Fitting a nanobody to the loops of a pyrophosphokinase

A site built mostly from loops poses a mixed chemical problem. Its exposed backbone groups need hydrogen-bond partners to replace the water they lose on binding, while the nonpolar side chains among them need a surface of matching shape. The site considered here belongs to 2-amino-4-hydroxy-6-hydroxymethyldihydropteridine pyrophosphokinase from Calditrichota, and the binder is a nanobody of 118 residues. All structures and binding effects described here are inferred by computation, not observed in experiments.

The target sequence is: MIYYLSLGSNLGDRRQSLQRALDCLVRLGRLVRLSAVYESEPVGMENQPLFLNMLCILQSDLHPHRFLRKLKAFEVELGRRFASKWGPRIIDIDIVEYDGEVVASSILQIPHKEWERRNFVLIPFKALVPQFVTRTGKPIQLLVEKSPDKSRVNIIFERIY

The starting nanobody is: QVQLVQSGGGLVQAGGSLRLSCAASVRTFSKYGMGWYRQAPGKQRELVADISSSGSTNYADSGKGRFTISRDNAKNTVYLQMNRLKPEDTAVYYCHANDEERKRGFAWGQGTQVTVSS

In silico complex, binder last:
Amino acid sequence: MIYYLSLGSNLGDRRQSLQRALDCLVRLGRLVRLSAVYESEPVGMENQPLFLNMLCILQSDLHPHRFLRKLKAFEVELGRRFASKWGPRIIDIDIVEYDGEVVASSILQIPHKEWERRNFVLIPFKALVPQFVTRTGKPIQLLVEKSPDKSRVNIIFERIY
Amino acid sequence: QVQLVQSGGGLVQAGGSLRLSCAASVRTFSKYGMGWYRQAPGKQRELVADISSSGSTNYADSGKGRFTISRDNAKNTVYLQMNRLKPEDTAVYYCHANDEERKRGFAWGQGTQVTVSS
């Protein structure tokens, strides 16, 4: 299966956190493509620091729910090195989309229910897969143009490594 | 939903001490992990110290041995005692709260400036 993953970090050495997350992800499959790294304004809660965000494409044979459990374990593992068990997460890893059947369970939604409305996903996604078309036939270009999100998302590193 | 109000910052000479306070507006403060973070100009926000709902503490190397985090659940307040302050400790300090039971729902305080002059 081909998974489209969004990675984010807004604490400490944000670039290193993204690199460590990618190092974990290679234990689950093959990294097919990596986007540039973007800096984005946080959405929602006040006083949050700026995020670094990127997208990656991972080929994996893991079923979506087992794949999710592995991803959540990585977030804990990476966070444990730098913060308390229950502090703000050092790294966020989200499943945006994959090439299998729609998943709609209490713990997992694929496609991710918010990804079409978030610039920090849309902008790296368009750059990485400019010909992507959603399951409802919408080109990624249209999603970017029509995005209700006003947050700034700017490229900051051409390559994560 | 959770509001955090910080106090206790300011200007101090190197070698001095400050105590930061962060009061939470929440009914179940005892269920929250609390932390102190700092951000110097042009730098990333990073952990200084945190304390779990059960009182377990963790310290970043930069303040280990000089800084002490504590909590008073009766007052819904977390403290950071900072001793032997150095110019490198100059930053905006932020309080953070996280609901340990729900493993979600967090808040940041407004920030408090600490300036250590040489």
């Amino acid at each position: 299966m081909i998974y489209y993953l969004s990675l984010g970090s807004n604490l400490g050495d944000r670039r290193q956190s993204l690199q460590r997350a990618l190092d974990c992800l290679v234990r689950l499959g093959r990294l097919v493509r990596l986007s540039a790294v973007y800096e984005s304004e946080p959405v929602g809660m006040e006083n949050q620091p700026l995020f670094l965000n990127m997208l990656c494409i991972l080929q994996s044979d893991l079923h979506p729910h087992r794949f999710l459990r592995k991803l959540k374990a990585f977030e804990v593992e990476l966070g444990r090195r730098f913060a308390s068990k229950w502090g703000p997460r050092i790294i966020d890893i989200d499943i945006v989309e994959y090439d299998g059947e729609v998943v709609a369970s209490s713990i997992l939604q694929i496609p991710h229910k918010e990804w079409e409305r978030r610039n920090f996903v849309l902008i790296p996604f368009k750059a990485l897969v400019p010909q992507f078309v959603t399951r409802t036939g919408k080109p990624i270009q249209l999603l970017v143009e029509k995005s209700p999100d006003k947050s700034r998302v700017n490229i900051i590193f051409e390559r994560i490594y | 939903q959770v509001q955090l109000v910080q106090s206790g910052g300011g200007l101090v000479q190197a070698g001095g001490s400050l105590r930061l306070s962060c009061a939470a507006s929440v009914r179940t403060f005892s269920k929250y992990g609390m932390g102190w973070y700092r951000q110097a100009p042009g730098k990333q926000r990073e952990l200084v110290a945190d304390i779990s709902s059960s009182g377990s503490t963790n310290y970043a190397d930069s303040g280990k041995g000089r800084f002490t985090i504590s909590r008073d659940n009766a007052k819904n307040t977390v403290y950071l005692q900072m001793n032997r302050l150095k110019p490198e400790d100059t930053a905006v300090y932020y309080c953070h709260a996280n609901d340990e039971e729900r493993k979600r729902g967090f808040a940041w305080g407004q920030g408090t400036q600490v300036t250590v002059s040489s």

Residues are numbered sequentially along each chain, not by an antibody scheme. In the starting model, the nanobody's framework residues Tyr37, Gln44, Arg45, Trp108 and Gly109 cover a patch that includes target Leu11, Gly12, Arg14, Met45 and Asn47. Its binding loops CDR2 and CDR3 meet the target loop around Trp86 and Pro88. Each candidate is made from the best design so far, called the parent, and is compared with it.

The first candidate combines Lys103 to Ser with Phe106 to Arg in CDR3, and the predicted effect on binding is strongly unfavorable. In the parent, Lys103 lies against target Trp86 and Phe106 against target Met45. The candidate has no reliably modelled position on the target. Serine may be too short to replace the lysine, and arginine may suit methionine poorly, but the two effects cannot be separated.

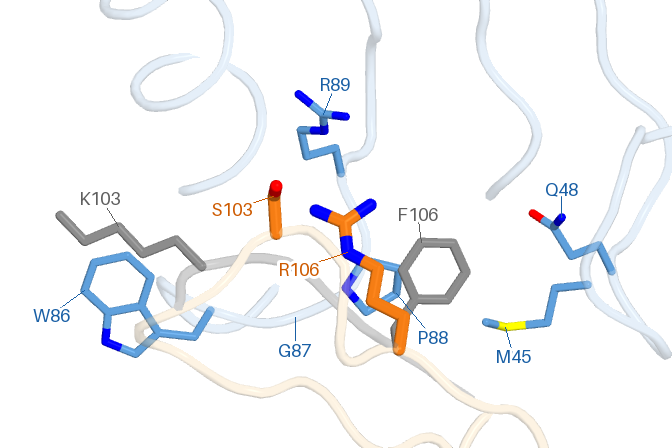
Lys103 to Ser and Phe106 to Arg are laid onto the parent's pose near target Met45 and Trp86, with old side chains gray, new ones orange and target residues blue. These views use one predicted model apiece and draw its polar contacts as dashes; the text goes by what most predictions agree on, which may be fewer bonds.

After His96 to Ile in CDR3, the nanobody is expected to bind far more loosely. The parent's histidine rests on target Pro88, whereas the candidate finds no convincing placement. Flat rings often pack well against proline, and a branched isoleucine may be unable to reproduce that fit.

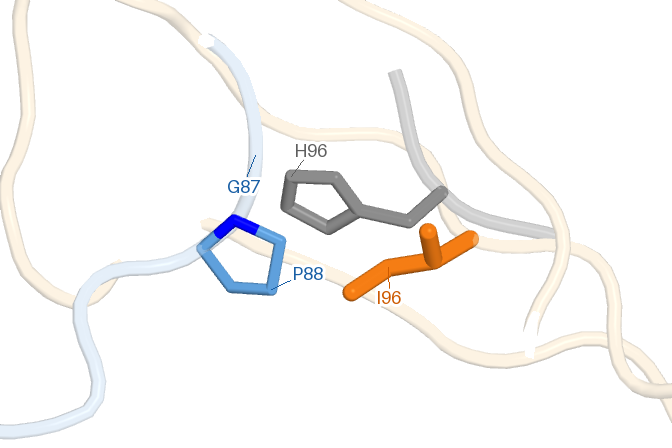
His96 to Ile is shown beside target Gly87 and Pro88.

With Asp50 to His and Asn58 to Tyr in CDR2, computed binding comes out much weaker than for the parent. Asp50 hydrogen-bonds to the side chain and backbone of target Ser84, while Asn58 only grazes target Ala83. The candidate's contacts are uncertain. Losing a carboxylate well suited to serine is a plausible cause, although the bulky tyrosine may also contribute.

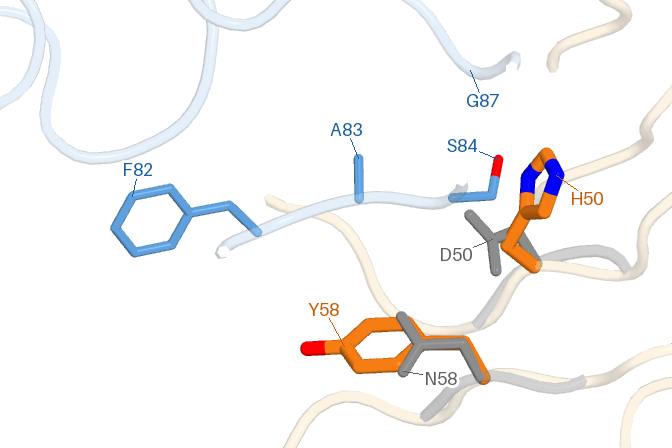
Asp50 to His and Asn58 to Tyr are laid onto the parent's pose near target Phe82, Ala83 and Ser84.

Lys103 to Phe is predicted to weaken binding greatly. An aromatic ring might seem a natural replacement for a lysine that leans on target Trp86, yet no dependable complex emerges. Nonpolar bulk alone apparently does not satisfy this CDR3 position.

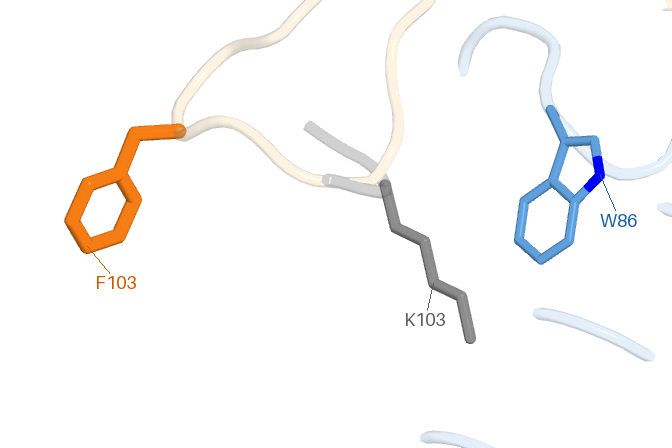
Lys103 to Phe is laid onto the parent's pose beside target Trp86.

Ala107 to Val, at the end of CDR3, may render the nanobody far less potent at binding, according to the prediction. The alanine makes only glancing contact with target Met45, and the valine variant cannot be placed with confidence. So light a contact does not explain so large a loss.

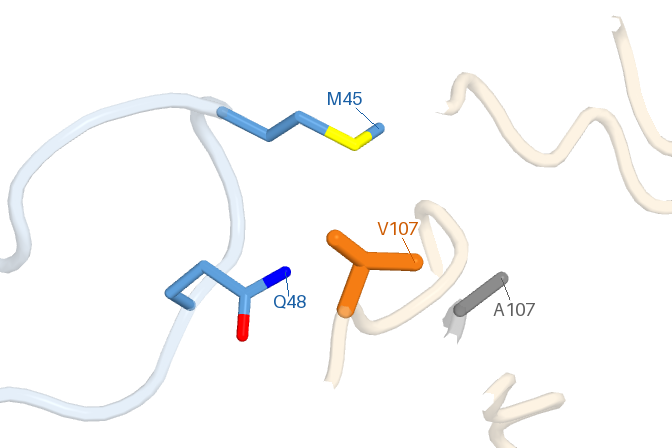
Ala107 to Val is shown near target Met45 and Gln48.

The Asn98 to Thr variant is expected to show much weaker binding than the parent. Asn98, in CDR3, lies against target Trp86 and hydrogen-bonds to its backbone. With threonine the binding arrangement is unresolved. Threonine is also polar, but its hydroxyl may not reach as far as the amide does.

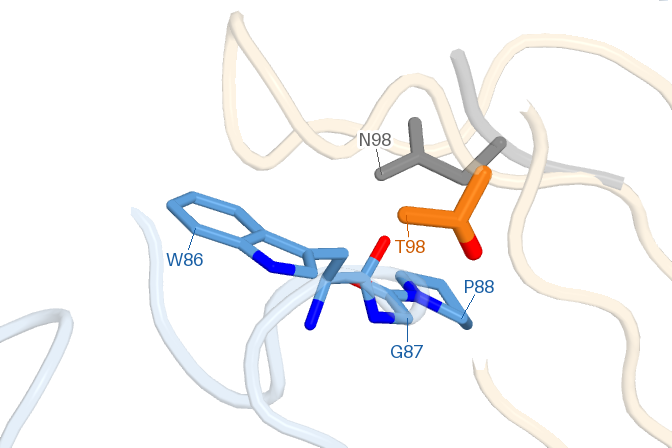
Asn98 to Thr is laid onto the parent's pose near target Trp86, Gly87 and Pro88.

Asn98 to Lys is evaluated next, and the computed verdict is strongly unfavorable. No trustworthy model shows what replaces the contact with target Trp86. Lysine has ample reach, but its flexible, charged chain is probably a poor substitute for a compact, neutral amide.

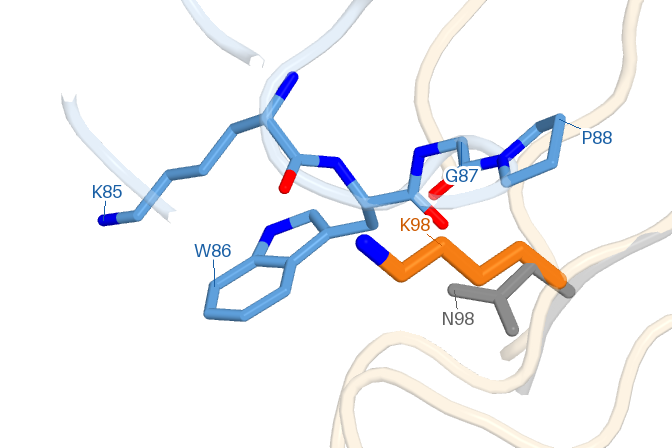
Asn98 to Lys is laid onto the parent's pose near target Lys85 through Pro88.

After Asn58 to Tyr and Asn98 to Ser together, the nanobody is predicted to bind far more loosely. The mutations alter the faint contact with target Ala83 and remove the amide that bonds to target Trp86, and no clear complex results. The loss agrees with a need for asparagine at position 98, but the tyrosine cannot be excluded as a cause.

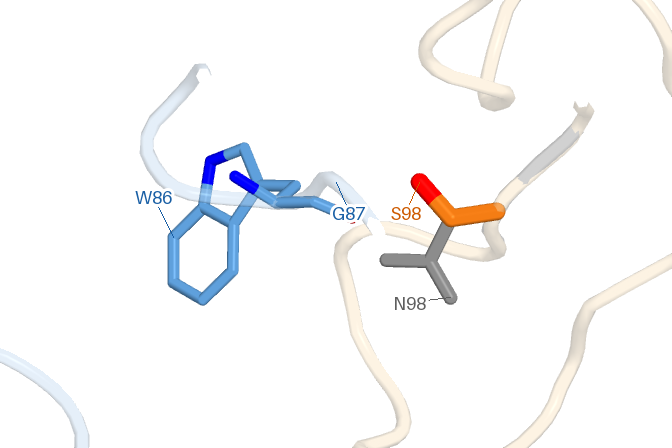
Asn98 to Ser is laid onto the parent's pose near target Trp86 and Gly87.

With Lys103 to His, modelled binding comes out stronger than for the parent. Whereas the lysine lies against target Trp86, the histidine hydrogen-bonds to the backbone of target Gly87, packs against Pro88 and pairs its own backbone with that of Arg89. A ring able to form hydrogen bonds may explain why histidine is favored where phenylalanine is not.

The surrounding contacts also shift. Binder Ser52 and Ser56 now meet target Trp86, binder Asn98 moves its packing from Trp86 to Pro88, and binder Tyr37 and Trp108 release Pro88. The gain may therefore reflect a resettling against the whole target loop. This candidate becomes the parent.

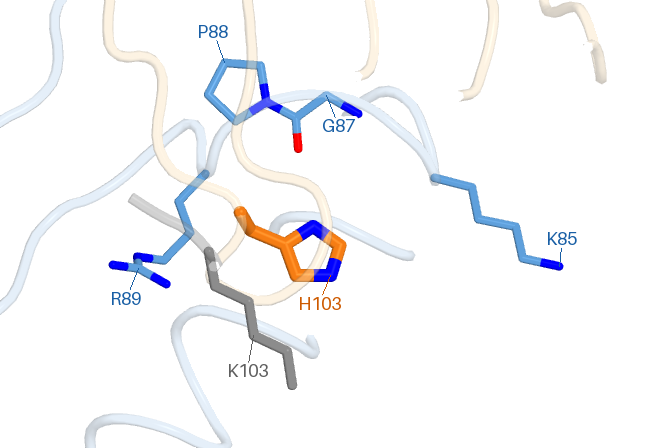
Lys103 to His is shown near target Gly87, Pro88 and Arg89, with the old binder laid onto the new pose.

Asn98 to Val sharply weakens predicted binding. In the new parent, Asn98 hydrogen-bonds to the backbone of target Trp86 and Gly87 and fits against Gly87 and Pro88. The valine variant has no well-defined pose. Valine is of similar size but has no polar group, which suggests that filling the space is not enough.

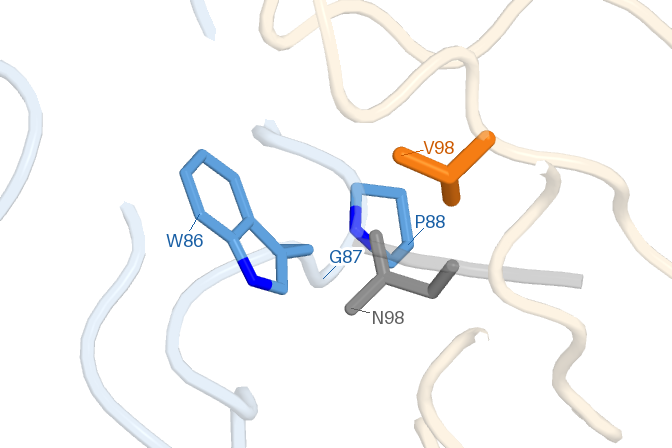
Asn98 to Val is shown beside target Trp86, Gly87 and Pro88.

Gly105 to Ile with Phe106 to Ala, both in CDR3, is predicted to render the nanobody far more potent at binding. Gly105 scarcely reaches target Met45 and Pro88, whereas isoleucine packs against both, plausibly shielding their nonpolar surfaces from water. Position 106 only brushes Met45, both in this parent and as alanine. Elsewhere, binder Gln44 gains a hydrogen bond to the backbone of target Arg14, and binder His103 loses its packing on Pro88. This comparison cannot divide the credit between the mutations, and both are carried forward.

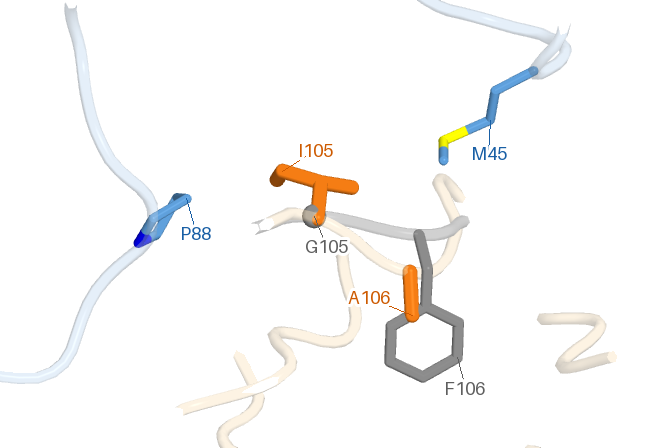
Gly105 to Ile and Phe106 to Ala are shown with target Met45 and Pro88.

The variant carrying Asn98 to Val and His103 to Asp is expected to show much weaker binding than the parent. Val98 still touches target Pro88, and Asp103 keeps the backbone pairing with target Arg89. However, the side-chain hydrogen bonds to the backbone of target Trp86 and Gly87 disappear, and binder His96 comes away from Pro88. Those bonds probably help hold the loops together, although the effect of aspartate alone is unknown.

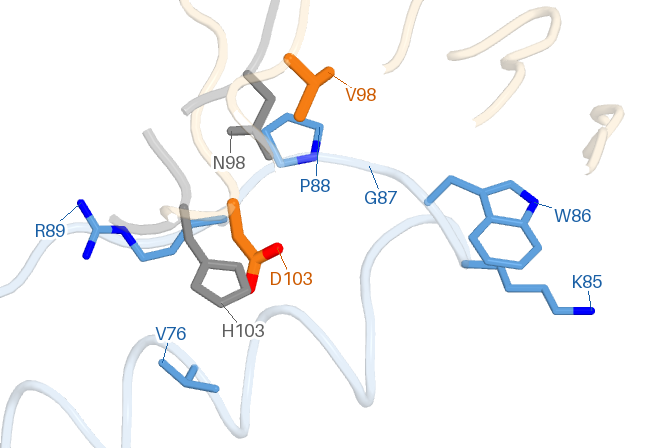
Asn98 to Val and His103 to Asp are shown with target Val76 and Lys85 through Arg89.

Arg102 to Gln in CDR3 is evaluated for its effect on binding, and the prediction is strongly unfavorable. Either side chain makes only marginal contact with target Arg89. Binder Gln44 loses its bond to the backbone of target Arg14, but the local contacts offer no clear reason for a loss of this size.

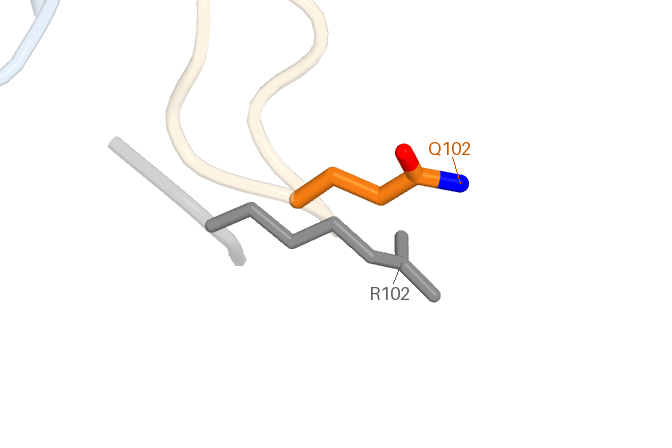
Arg102 to Gln is shown with no target residue close enough to be drawn.

After Ser56 to His in CDR2 and Asp99 to Leu in CDR3, the nanobody is predicted to bind more tightly. His56 keeps the contact with target Trp86 and may offer the indole a broader surface than serine does. Position 99 has no steady contact with the target before or after, yet its neighbors change. Binder Arg102 gains a hydrogen bond from its backbone to target Arg89, and binder His103 packs against target Pro88 and Arg89. Binder Arg104 also no longer sits close to the like charge of Arg89, which may relieve repulsion. Neither mutation is tested alone, and both pass into the new parent.

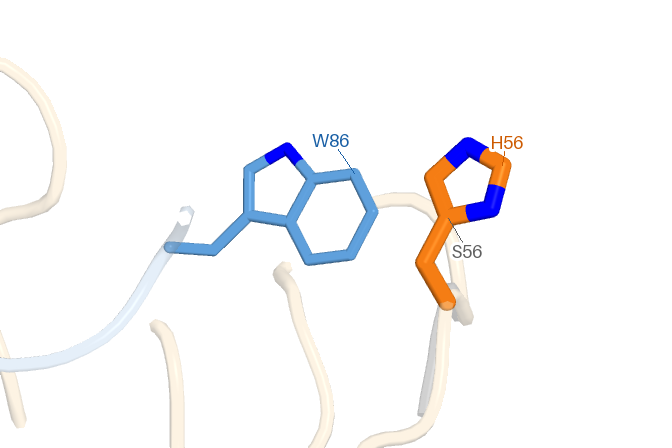
Ser56 to His is shown beside target Trp86.

With Asp50 to Asn and Arg102 to Trp, computed binding comes out far weaker than for the parent. The parent's Asp50 bonds to target Ser84 and its Arg102 backbone to target Arg89, but the candidate cannot be reliably positioned. Asparagine is a weaker hydrogen-bond acceptor than aspartate, and tryptophan could disturb the shape of CDR3. Either change might be responsible.

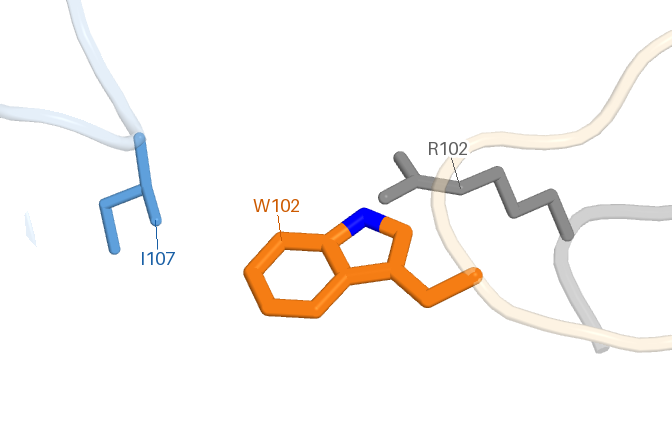
Arg102 to Trp is laid onto the parent's pose near target Ile107.

The Ala106 to Phe variant is expected to show far weaker binding than the parent. The restored phenylalanine packs against target Met45 and Gln48, where alanine hardly meets Met45, so added contact does not guarantee a better design. This reversal isolates position 106 and shows that alanine is favored in the present background. The contacts do not reveal why, although a large ring might compete with binder Ile105 for room around Met45.

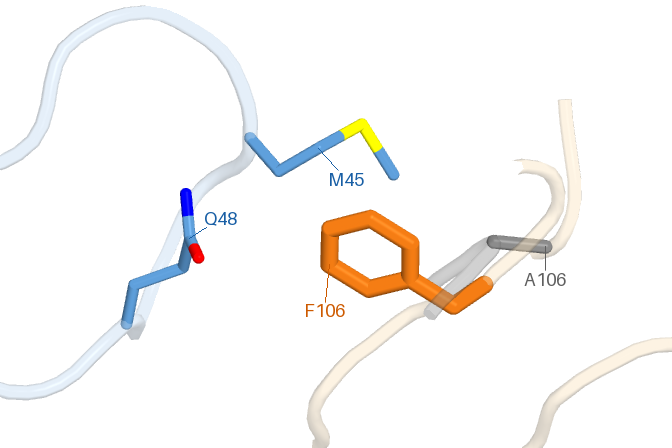
Ala106 to Phe is shown with target Met45 and Gln48.

Asn58 to Gly in CDR2 may render the nanobody less potent at binding than the parent, as modelled. In this parent, Asn58 hydrogen-bonds to the backbone of target Ala83. Glycine makes no lasting contact, and the binder's framework Leu47 also loses its packing against Ala83. The asparagine thus appears to secure this part of the interface.

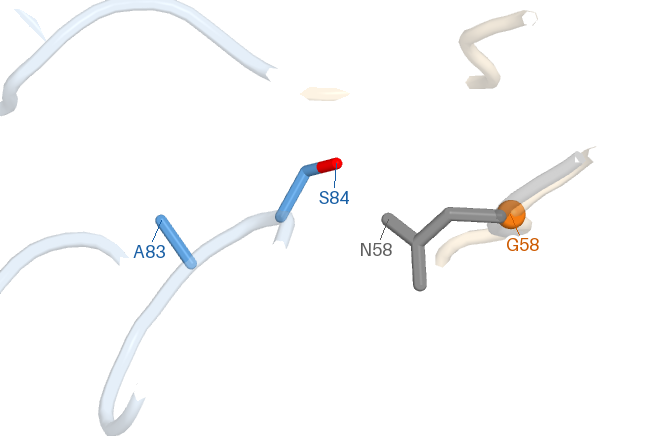
Asn58 to Gly is shown near target Ala83 and Ser84.

The best design overall carries Ser56 to His, Asp99 to Leu, Lys103 to His, Gly105 to Ile and Phe106 to Ala. It is predicted to bind far better than the starting nanobody, and its interface is modelled with confidence.

Its sequence is: QVQLVQSGGGLVQAGGSLRLSCAASVRTFSKYGMGWYRQAPGKQRELVADISSSGHTNYADSGKGRFTISRDNAKNTVYLQMNRLKPEDTAVYYCHANLEERHRIAAWGQGTQVTVSS

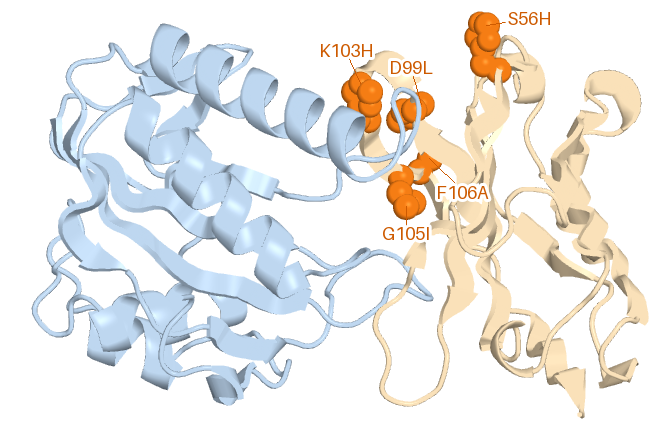
The whole final complex is shown with the target pale blue, the binder pale orange and the side chains that differ from the start as orange spheres.

For this target, the predictions favor a binder that hydrogen-bonds along the loop from Ala83 to Arg89. In CDR3, that means an asparagine amide at position 98 for the backbone of target Trp86 and Gly87, and a polar histidine ring at 103 for Gly87, with the binder's backbone at 102 and 103 engaging target Arg89. In CDR2, it means keeping Asp50 for target Ser84 and Asn58 for target Ala83.

Around these bonds, the favored packing places binder His96 on target Pro88 and a nonpolar Ile105 against target Met45 and Pro88, with a small alanine beside it at 106. Binder Ser52 and His56 meet target Trp86, although His56 is supported only in combination with Leu99. Framework Tyr37, Gln44, Arg45, Trp108 and Gly109 carry the neighboring patch, but no alternatives are tested there.

The predictions argue against replacing the binder's Asn98, putting isoleucine at 96 or phenylalanine at 103, enlarging Ala106 or Ala107, and removing the side chain at 58. They also favor keeping Arg102, even though its side chain has little direct contact with the target.